# Designing a minibinder for a cyanovirin-N domain

The starting design is a 74-residue, two-helix minibinder with no reliably predicted position on its target, a cyanovirin-N domain-containing protein from Didymosphaeriaceae. All structures and binding outcomes here come from a computational model, not from measurement.

Starting design: MLEERLRELARQMERLLRQMDRVNRRLQRYYRQGASSEGERRRERSDQREMARLMKELERASAIYQALYKILNQ

Target: MRTTLLLLSTLVAIGFATPVQQAPQPPVSCTGNQKENILVSHDYKFSPTSDTYEICNGLCFDFPAEYNNSISAIDPNDHATQTCTLYECRAGGAGAVVIGNSRVNDLRTLVPNLDKQASSILCSWTG

Here is the predicted structure of the unmutated complex.
């Protein structure tokens, strides 16, 4: 009885849970100059592939499932007043690394090393 | 000696991160709501400036931390 009910409920829950886990939240609600792009890659030096995401000024962006704990290179772009901080785990606060506006071709060079460990990024800029 | 300075810098950065988390939560609310009044827009701009200030402080502390960390591990 519980197994049968669990199978029925699990199928529905798996459907909802899977889109939520795999799909990032809807695009940011900020507009205009409060939006910026960041570049992420599974691969050192962004080769062979990379992806771009929109972020909001001062708002923490959780990486989507395909990039959670799997980034090896990141570029916050060259916005002169932008500074960004990578987080290993937002809730824990441990493993936070300031990368400024610097392109990071290899996250292994960070202290602490966040290669394939970053789960979110917080960027801020003036303007 | 260097280890003690690193621990102090780590505590400073933790305080900054907590302050930044509080500001981030306020900004999240403003962006969700769409800031409907001039008072709300003013508070949003003020929190954006506060976040920028906190992140610059974090950047300075982090730079010192990383320099000392490299010396310790040479």
């Amino acid at each position: 009885m519980r197994t049968t009910l669990l199978l029925l409920s699990t199928l529905v829950a798996i459907g909802f849970a899977t889109p939520v886990q795999q799909a990032p939240q809807p695009p940011v609600s900020c507009t205009g100059n409060q939006k910026e792009n960041i570049l992420v890659s599974h691969d050192y030096k962004f080769s062979p592939t990379s992806d771009t995401y929109e972020i909001c000024n001062g708002l923490c962006f959780d990486f989507p499932a395909e990039y959670n704990n799997s980034i090896s290179a990141i570029d916050p772009n060259d916005h002169a007043t932008q500074t960004c901080t990578l987080y290993e785990c937002r809730a824990g606060g441990a493993g936070a690394v300031v990368i400024g506006n610097s392109r990071v071709n290899d996250l292994r060079t960070l202290v602490p090393n966040l290669d394939k460990q970053a789960s979110s990024i917080l960027c801020s800029w003036t303007g | 000696m260097l280890e003690e300075r690193l621990r102090e810098l780590a505590r400073q950065m933790e305080r900054l991160l907590r302050q930044m988390d509080r500001v981030n939560r306020r900004l999240q609310r403003y962006y969700r709501q769409g800031a409907s009044s001039e008072g709300e827009r003013r508070r949003e701009r003020s929190d954006q400036r506060e976040m920028a200030r906190l992140m610059k402080e974090l950047e300075r502390a982090s730079a010192i931390y990383q320099a000392l960390y490299k010396i310790l591990n040479q």

Each step is compared with the parent sequence, the best design up to that point.

## N24S

Q: What does N24S do in the binder's first helix?

A: It is computed to be strongly favorable and is carried forward. The binder now has a well-defined position, with S24 hydrogen-bonding to the backbone of target G58 and C60. A small polar side chain may let the helix settle close to this loop.

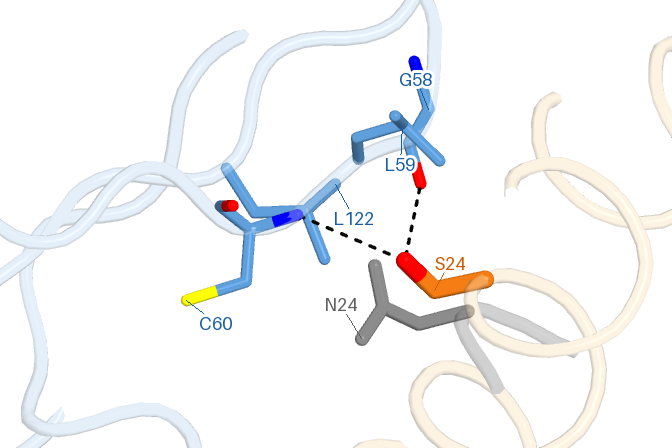
N24S near target G58, L59 and C60, with the old side chain gray, the new one orange and target residues blue. Only one of the repeated predictions is pictured each time, with dashes for its possible hydrogen bonds; only those that persist from model to model count as bonds in the text.

## L27Y

Q: How does L27Y fare, one turn along?

A: This change is computed to be unfavorable and is dropped. Both side chains rest against target G58. Elsewhere, binder Y31 and M55 gain contacts, while binder Q66 loses its hydrogen bond to the backbone of target V111. The bulkier ring may disturb the wider fit.

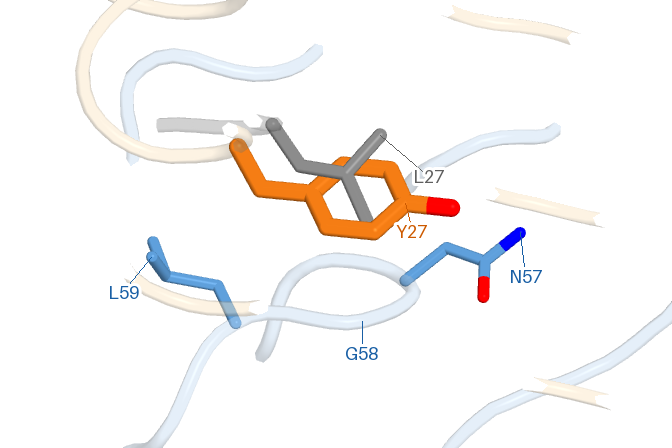
L27Y beside target N57, G58 and L59.

## M51A+E59S

Q: What follows from M51A+E59S in the second helix?

A: The pair is computed to be strongly unfavorable, so the parent sequence stands. Binder M51 lies against target G58 and L122, whereas alanine only grazes G58 and S124. Binder E59 hydrogen-bonds to target T83 and contacts V98; serine hardly reaches V98. Lost reach probably matters, but the cost cannot be assigned to either change.

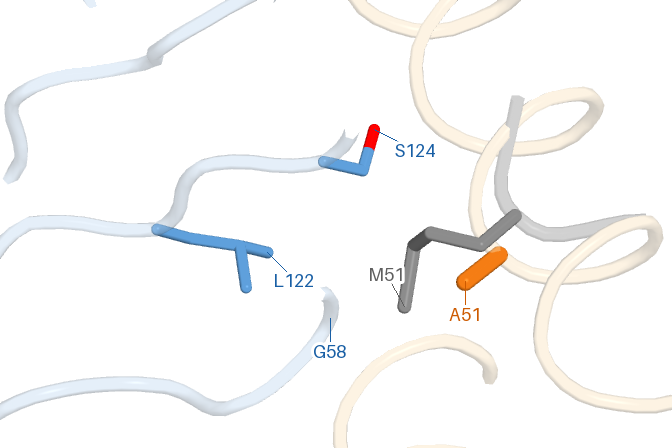
M51A with target G58, L122 and S124.

## Q48S

Q: How does the binder respond to Q48S?

A: The step is computed to be unfavorable and is not kept. Glutamine hydrogen-bonds from the second helix to target Q34, while serine makes no lasting contact, probably because it is too short.

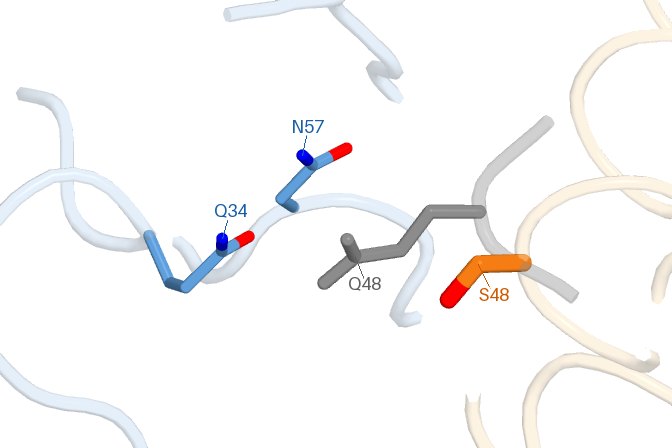
Q48S near target Q34 and N57.

## Y31R

Q: What happens with Y31R in the first helix?

A: Arginine is computed to be strongly unfavorable, and tyrosine stays. Binder Y31 nestles among target S29, C30, Q34, C56 and L59 and hydrogen-bonds to the N57 backbone. Arginine keeps only that bond. The binder shifts, and its Q28 and E59 lose contact with target L59 and V98, respectively. The ring appears to anchor this end of the interface.

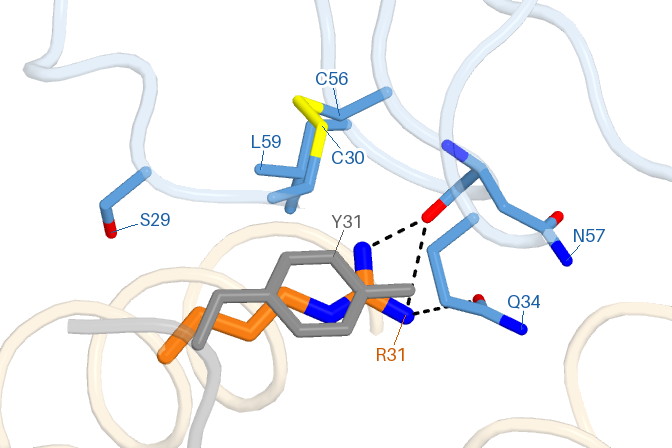
Y31R among target S29, C30, Q34, C56, N57 and L59.

## M55F

Q: What comes of M55F in the second helix?

A: It is computed to be about neutral, leaving the parent sequence in place. Methionine contacts target strand residues T83, C84, L122 and S124, and phenylalanine adds T85 and C123. However, binder Y31 loses its packing with target Q34, as does binder E59 with target V98, which may offset the gain.

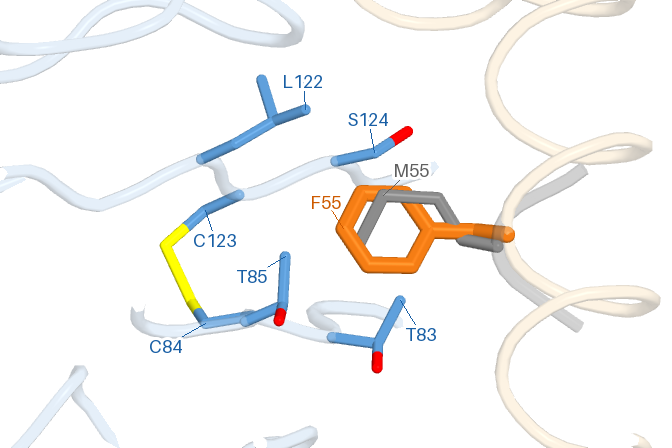
M55F with target T83, C84, T85, L122, C123 and S124.

## M13R

Q: Where does M13R, early in the first helix, lead?

A: Predicted binding is essentially unchanged, and the change is set aside. Methionine only brushes target A96, while arginine hydrogen-bonds to its backbone. Binder M55 gains contact with target C123, but binder Y69 loses target V111, so the effects may cancel.

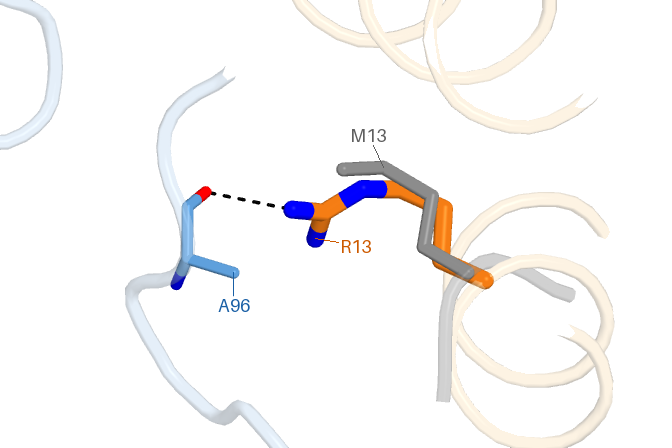
M13R beside target A96.

## Q48L+Y65R

Q: What is the effect of Q48L+Y65R, far apart on the second helix?

A: Together they are computed to be favorable, and both join the parent sequence. Binder position 48 trades a hydrogen bond with target Q34 for packing against N57. At binder position 65, tyrosine has no stable contact, while arginine hydrogen-bonds to the backbone of target A96. Either change, or both, could be responsible.

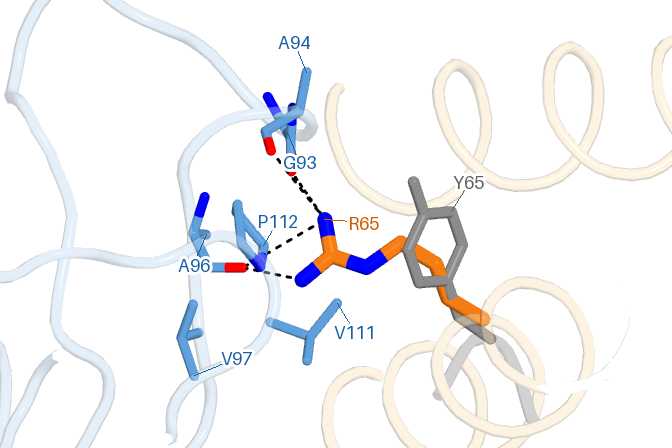
Y65R near target A94, A96 and V111.

## M55H

Q: What does M55H do at the target's strands?

A: Histidine is computed to be favorable and is kept. In this parent sequence, methionine contacts target T83 and L122. Histidine retains those, adds C84 and C123, and hydrogen-bonds to T85, S124 and the T83 backbone, although binder M20 loses contact with target L122. A ring that can both donate and accept hydrogen bonds seems well matched to this hydroxyl-rich patch.

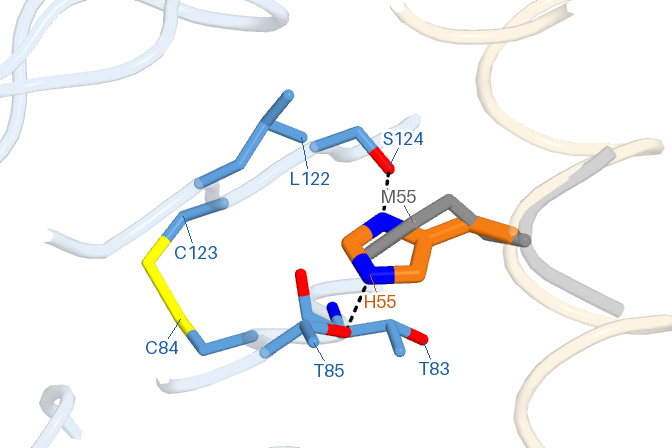
M55H with target T83, C84, T85, L122, C123 and S124.

## E59K

Q: How does the charge reversal E59K turn out?

A: The computed effect is roughly neutral, and glutamate remains. Glutamate lies against target T83 and V98, while lysine keeps only V98. The sign of the charge appears to matter little here.

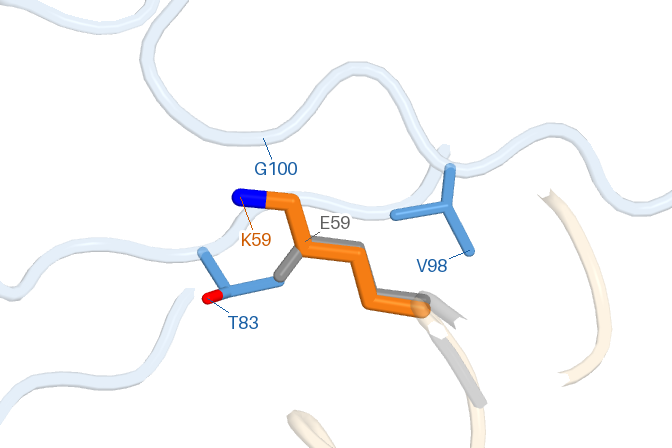
E59K near target T83, V98 and G100.

## A52H+H55T

Q: What if A52H+H55T moves the histidine back one turn?

A: That arrangement is computed to be unfavorable and is discarded. Binder H52 rests against target T126, which alanine only skims, and binder M20 regains target L122. Binder T55, though, merely contacts target T83 and S124, without histidine's hydrogen bonds, and binder R65 loses its bond to the target V111 backbone. The losses at position 55 are a plausible cause, but this step does not separate the changes.

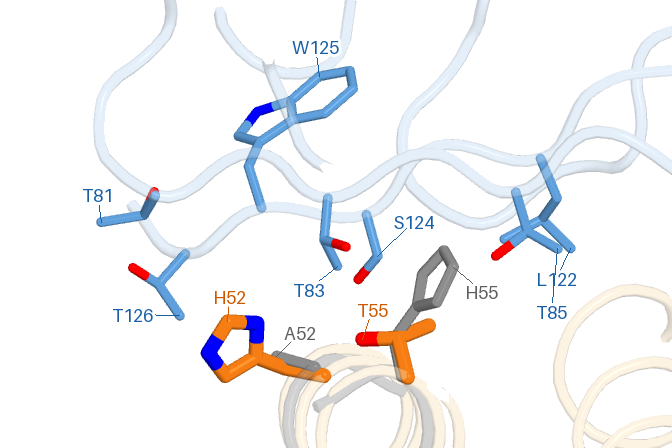
A52H+H55T with target T83, T85, S124 and T126.

## H55V

Q: What does H55V do on its own?

A: Valine is computed to be unfavorable, so histidine stays. Only contact with target T83 survives. A short, nonpolar side chain cannot supply the hydrogen bonds and apparently cannot span the two strands.

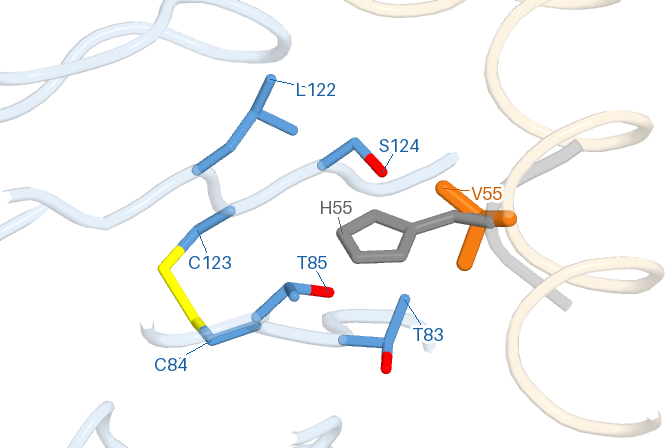
H55V near target T83, T85, L122 and S124.

## Y31F

Q: What happens when Y31F removes a hydroxyl group?

A: The change is computed to be about neutral and is not adopted. Phenylalanine keeps the contacts with target S29, C30, Q34, C56 and L59 but loses the N57 backbone bond. Binder R65 also loses its bond to target A94. Set beside Y31R, this suggests that the ring matters more than the hydrogen bond.

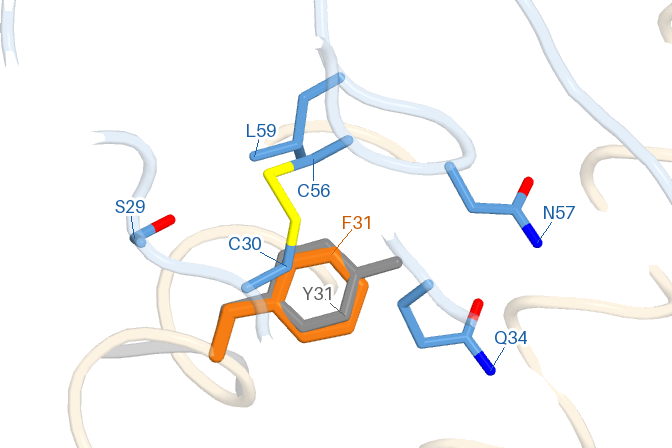
Y31F among target S29, C30, Q34, C56, N57 and L59.

## R65K

Q: How does R65K, which keeps the positive charge, compare?

A: It is computed to make little difference, and arginine is retained. Arginine hydrogen-bonds to the backbone of target A94, A96 and V111, whereas lysine has no persistent contact. The contacts do not explain the outcome.

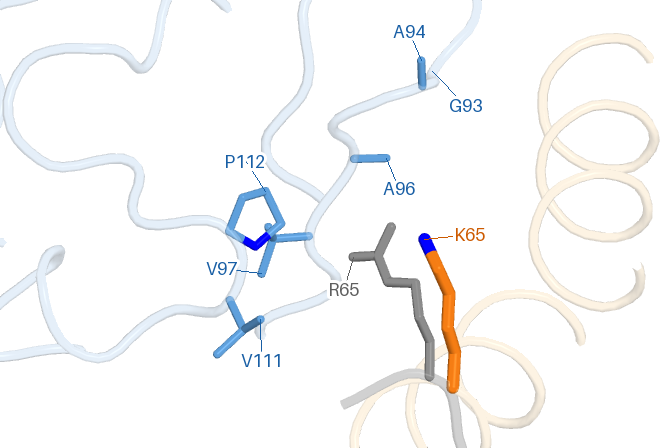
R65K near target A94, A96 and V111.

## L17E+R65K

Q: What about L17E+R65K, with a change in each helix?

A: The combination is computed to be unfavorable and is dropped. Binder L17 sits against target Y87 and G93, while glutamate only grazes these and A96. Lysine again loses arginine's bonds, and binder L58 loses contact with target T85. Since R65K alone is neutral, L17E is the likely cause, perhaps because a charge suits this packing site poorly.

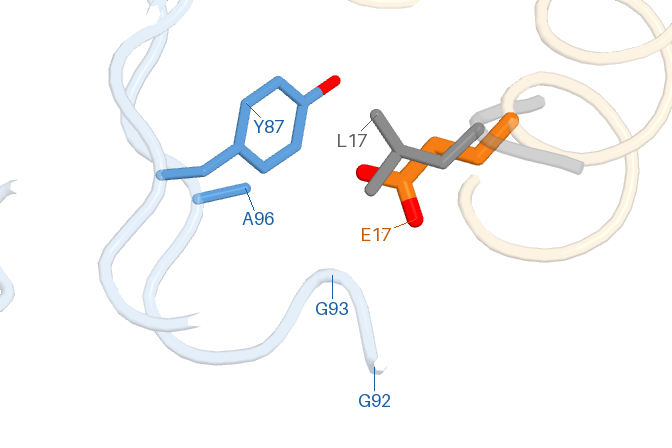
L17E beside target Y87, G93 and A96.

## S24N+L48Q

Q: What results when S24N+L48Q restores two starting residues?

A: The reversal is computed to be unfavorable, and the parent sequence stands. Binder N24 gives up serine's bond to the target G58 backbone, instead contacting L59 and C60 and bonding to the C60 backbone. Binder Q48 loses leucine's contact with target N57 and scarcely reaches Q34. Binder E59 gains a bond to target T83, but binder Y31 and R65 lose contacts. A poorer overall fit may be the reason, though neither change is isolated.

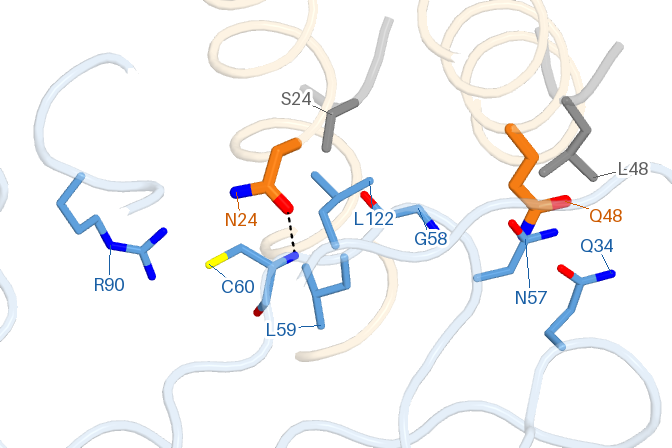
S24N+L48Q with target Q34, N57, G58, L59 and C60.

## L17Y

Q: How does L17Y fare in the first helix?

A: Tyrosine is computed to be unfavorable, so leucine stays. The ring keeps target Y87 and G93 and adds G92, but binder R65 loses its bond to the target V111 backbone. The extra bulk may alter how the helices sit.

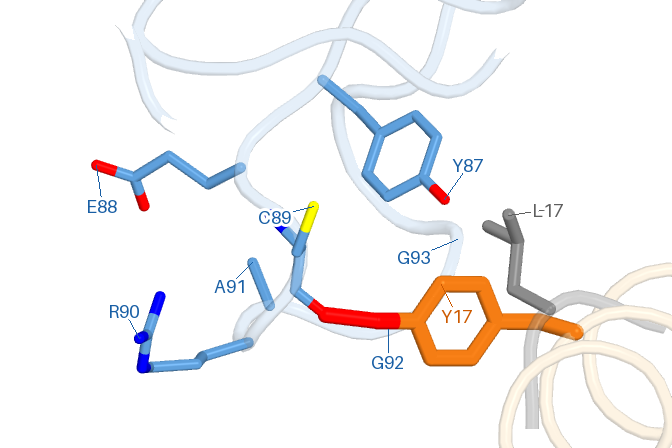
L17Y near target Y87, G92 and G93.

## What this target wants from a binder

The best design carries N24S+Q48L+M55H+Y65R. It is computed to be far more favorable than the start, and its interface is predicted with confidence.

Final design: MLEERLRELARQMERLLRQMDRVSRRLQRYYRQGASSEGERRRERSDLREMARLHKELERASAIRQALYKILNQ

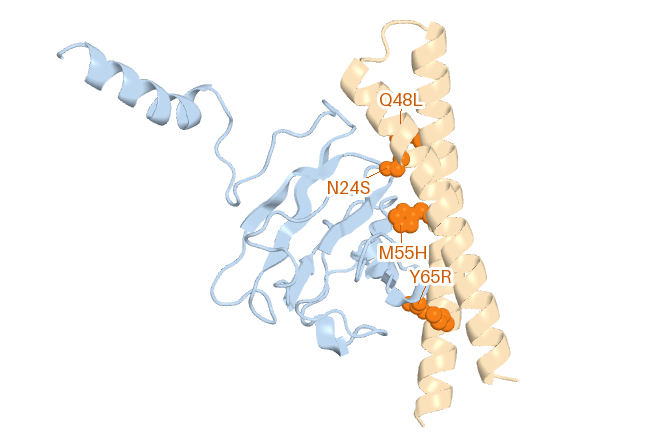
The final complex, with the target pale blue, the binder pale orange and side chains that differ from the start as orange spheres.

On the binder's first helix, the predictions favor serine at 24 beside the target G58 backbone, an aromatic ring at 31 against target C30, C56 and L59, and leucine at 17 and 27. On the second, they favor histidine at 55, bonding to target T83, T85 and S124. Leucine at 48 with arginine at 65 is favored as a pair, though lysine serves about as well at 65. Methionine at 51 and a long side chain of either charge at 59 are also supported, although they are only shortened together.

The predictions argue against arginine at binder position 31, tyrosine at 17 or 27, probably glutamate at 17, and short side chains at 48 or 55. Overall, they favor side chains that match the local shape and polarity, since added contacts alone often bring no predicted gain.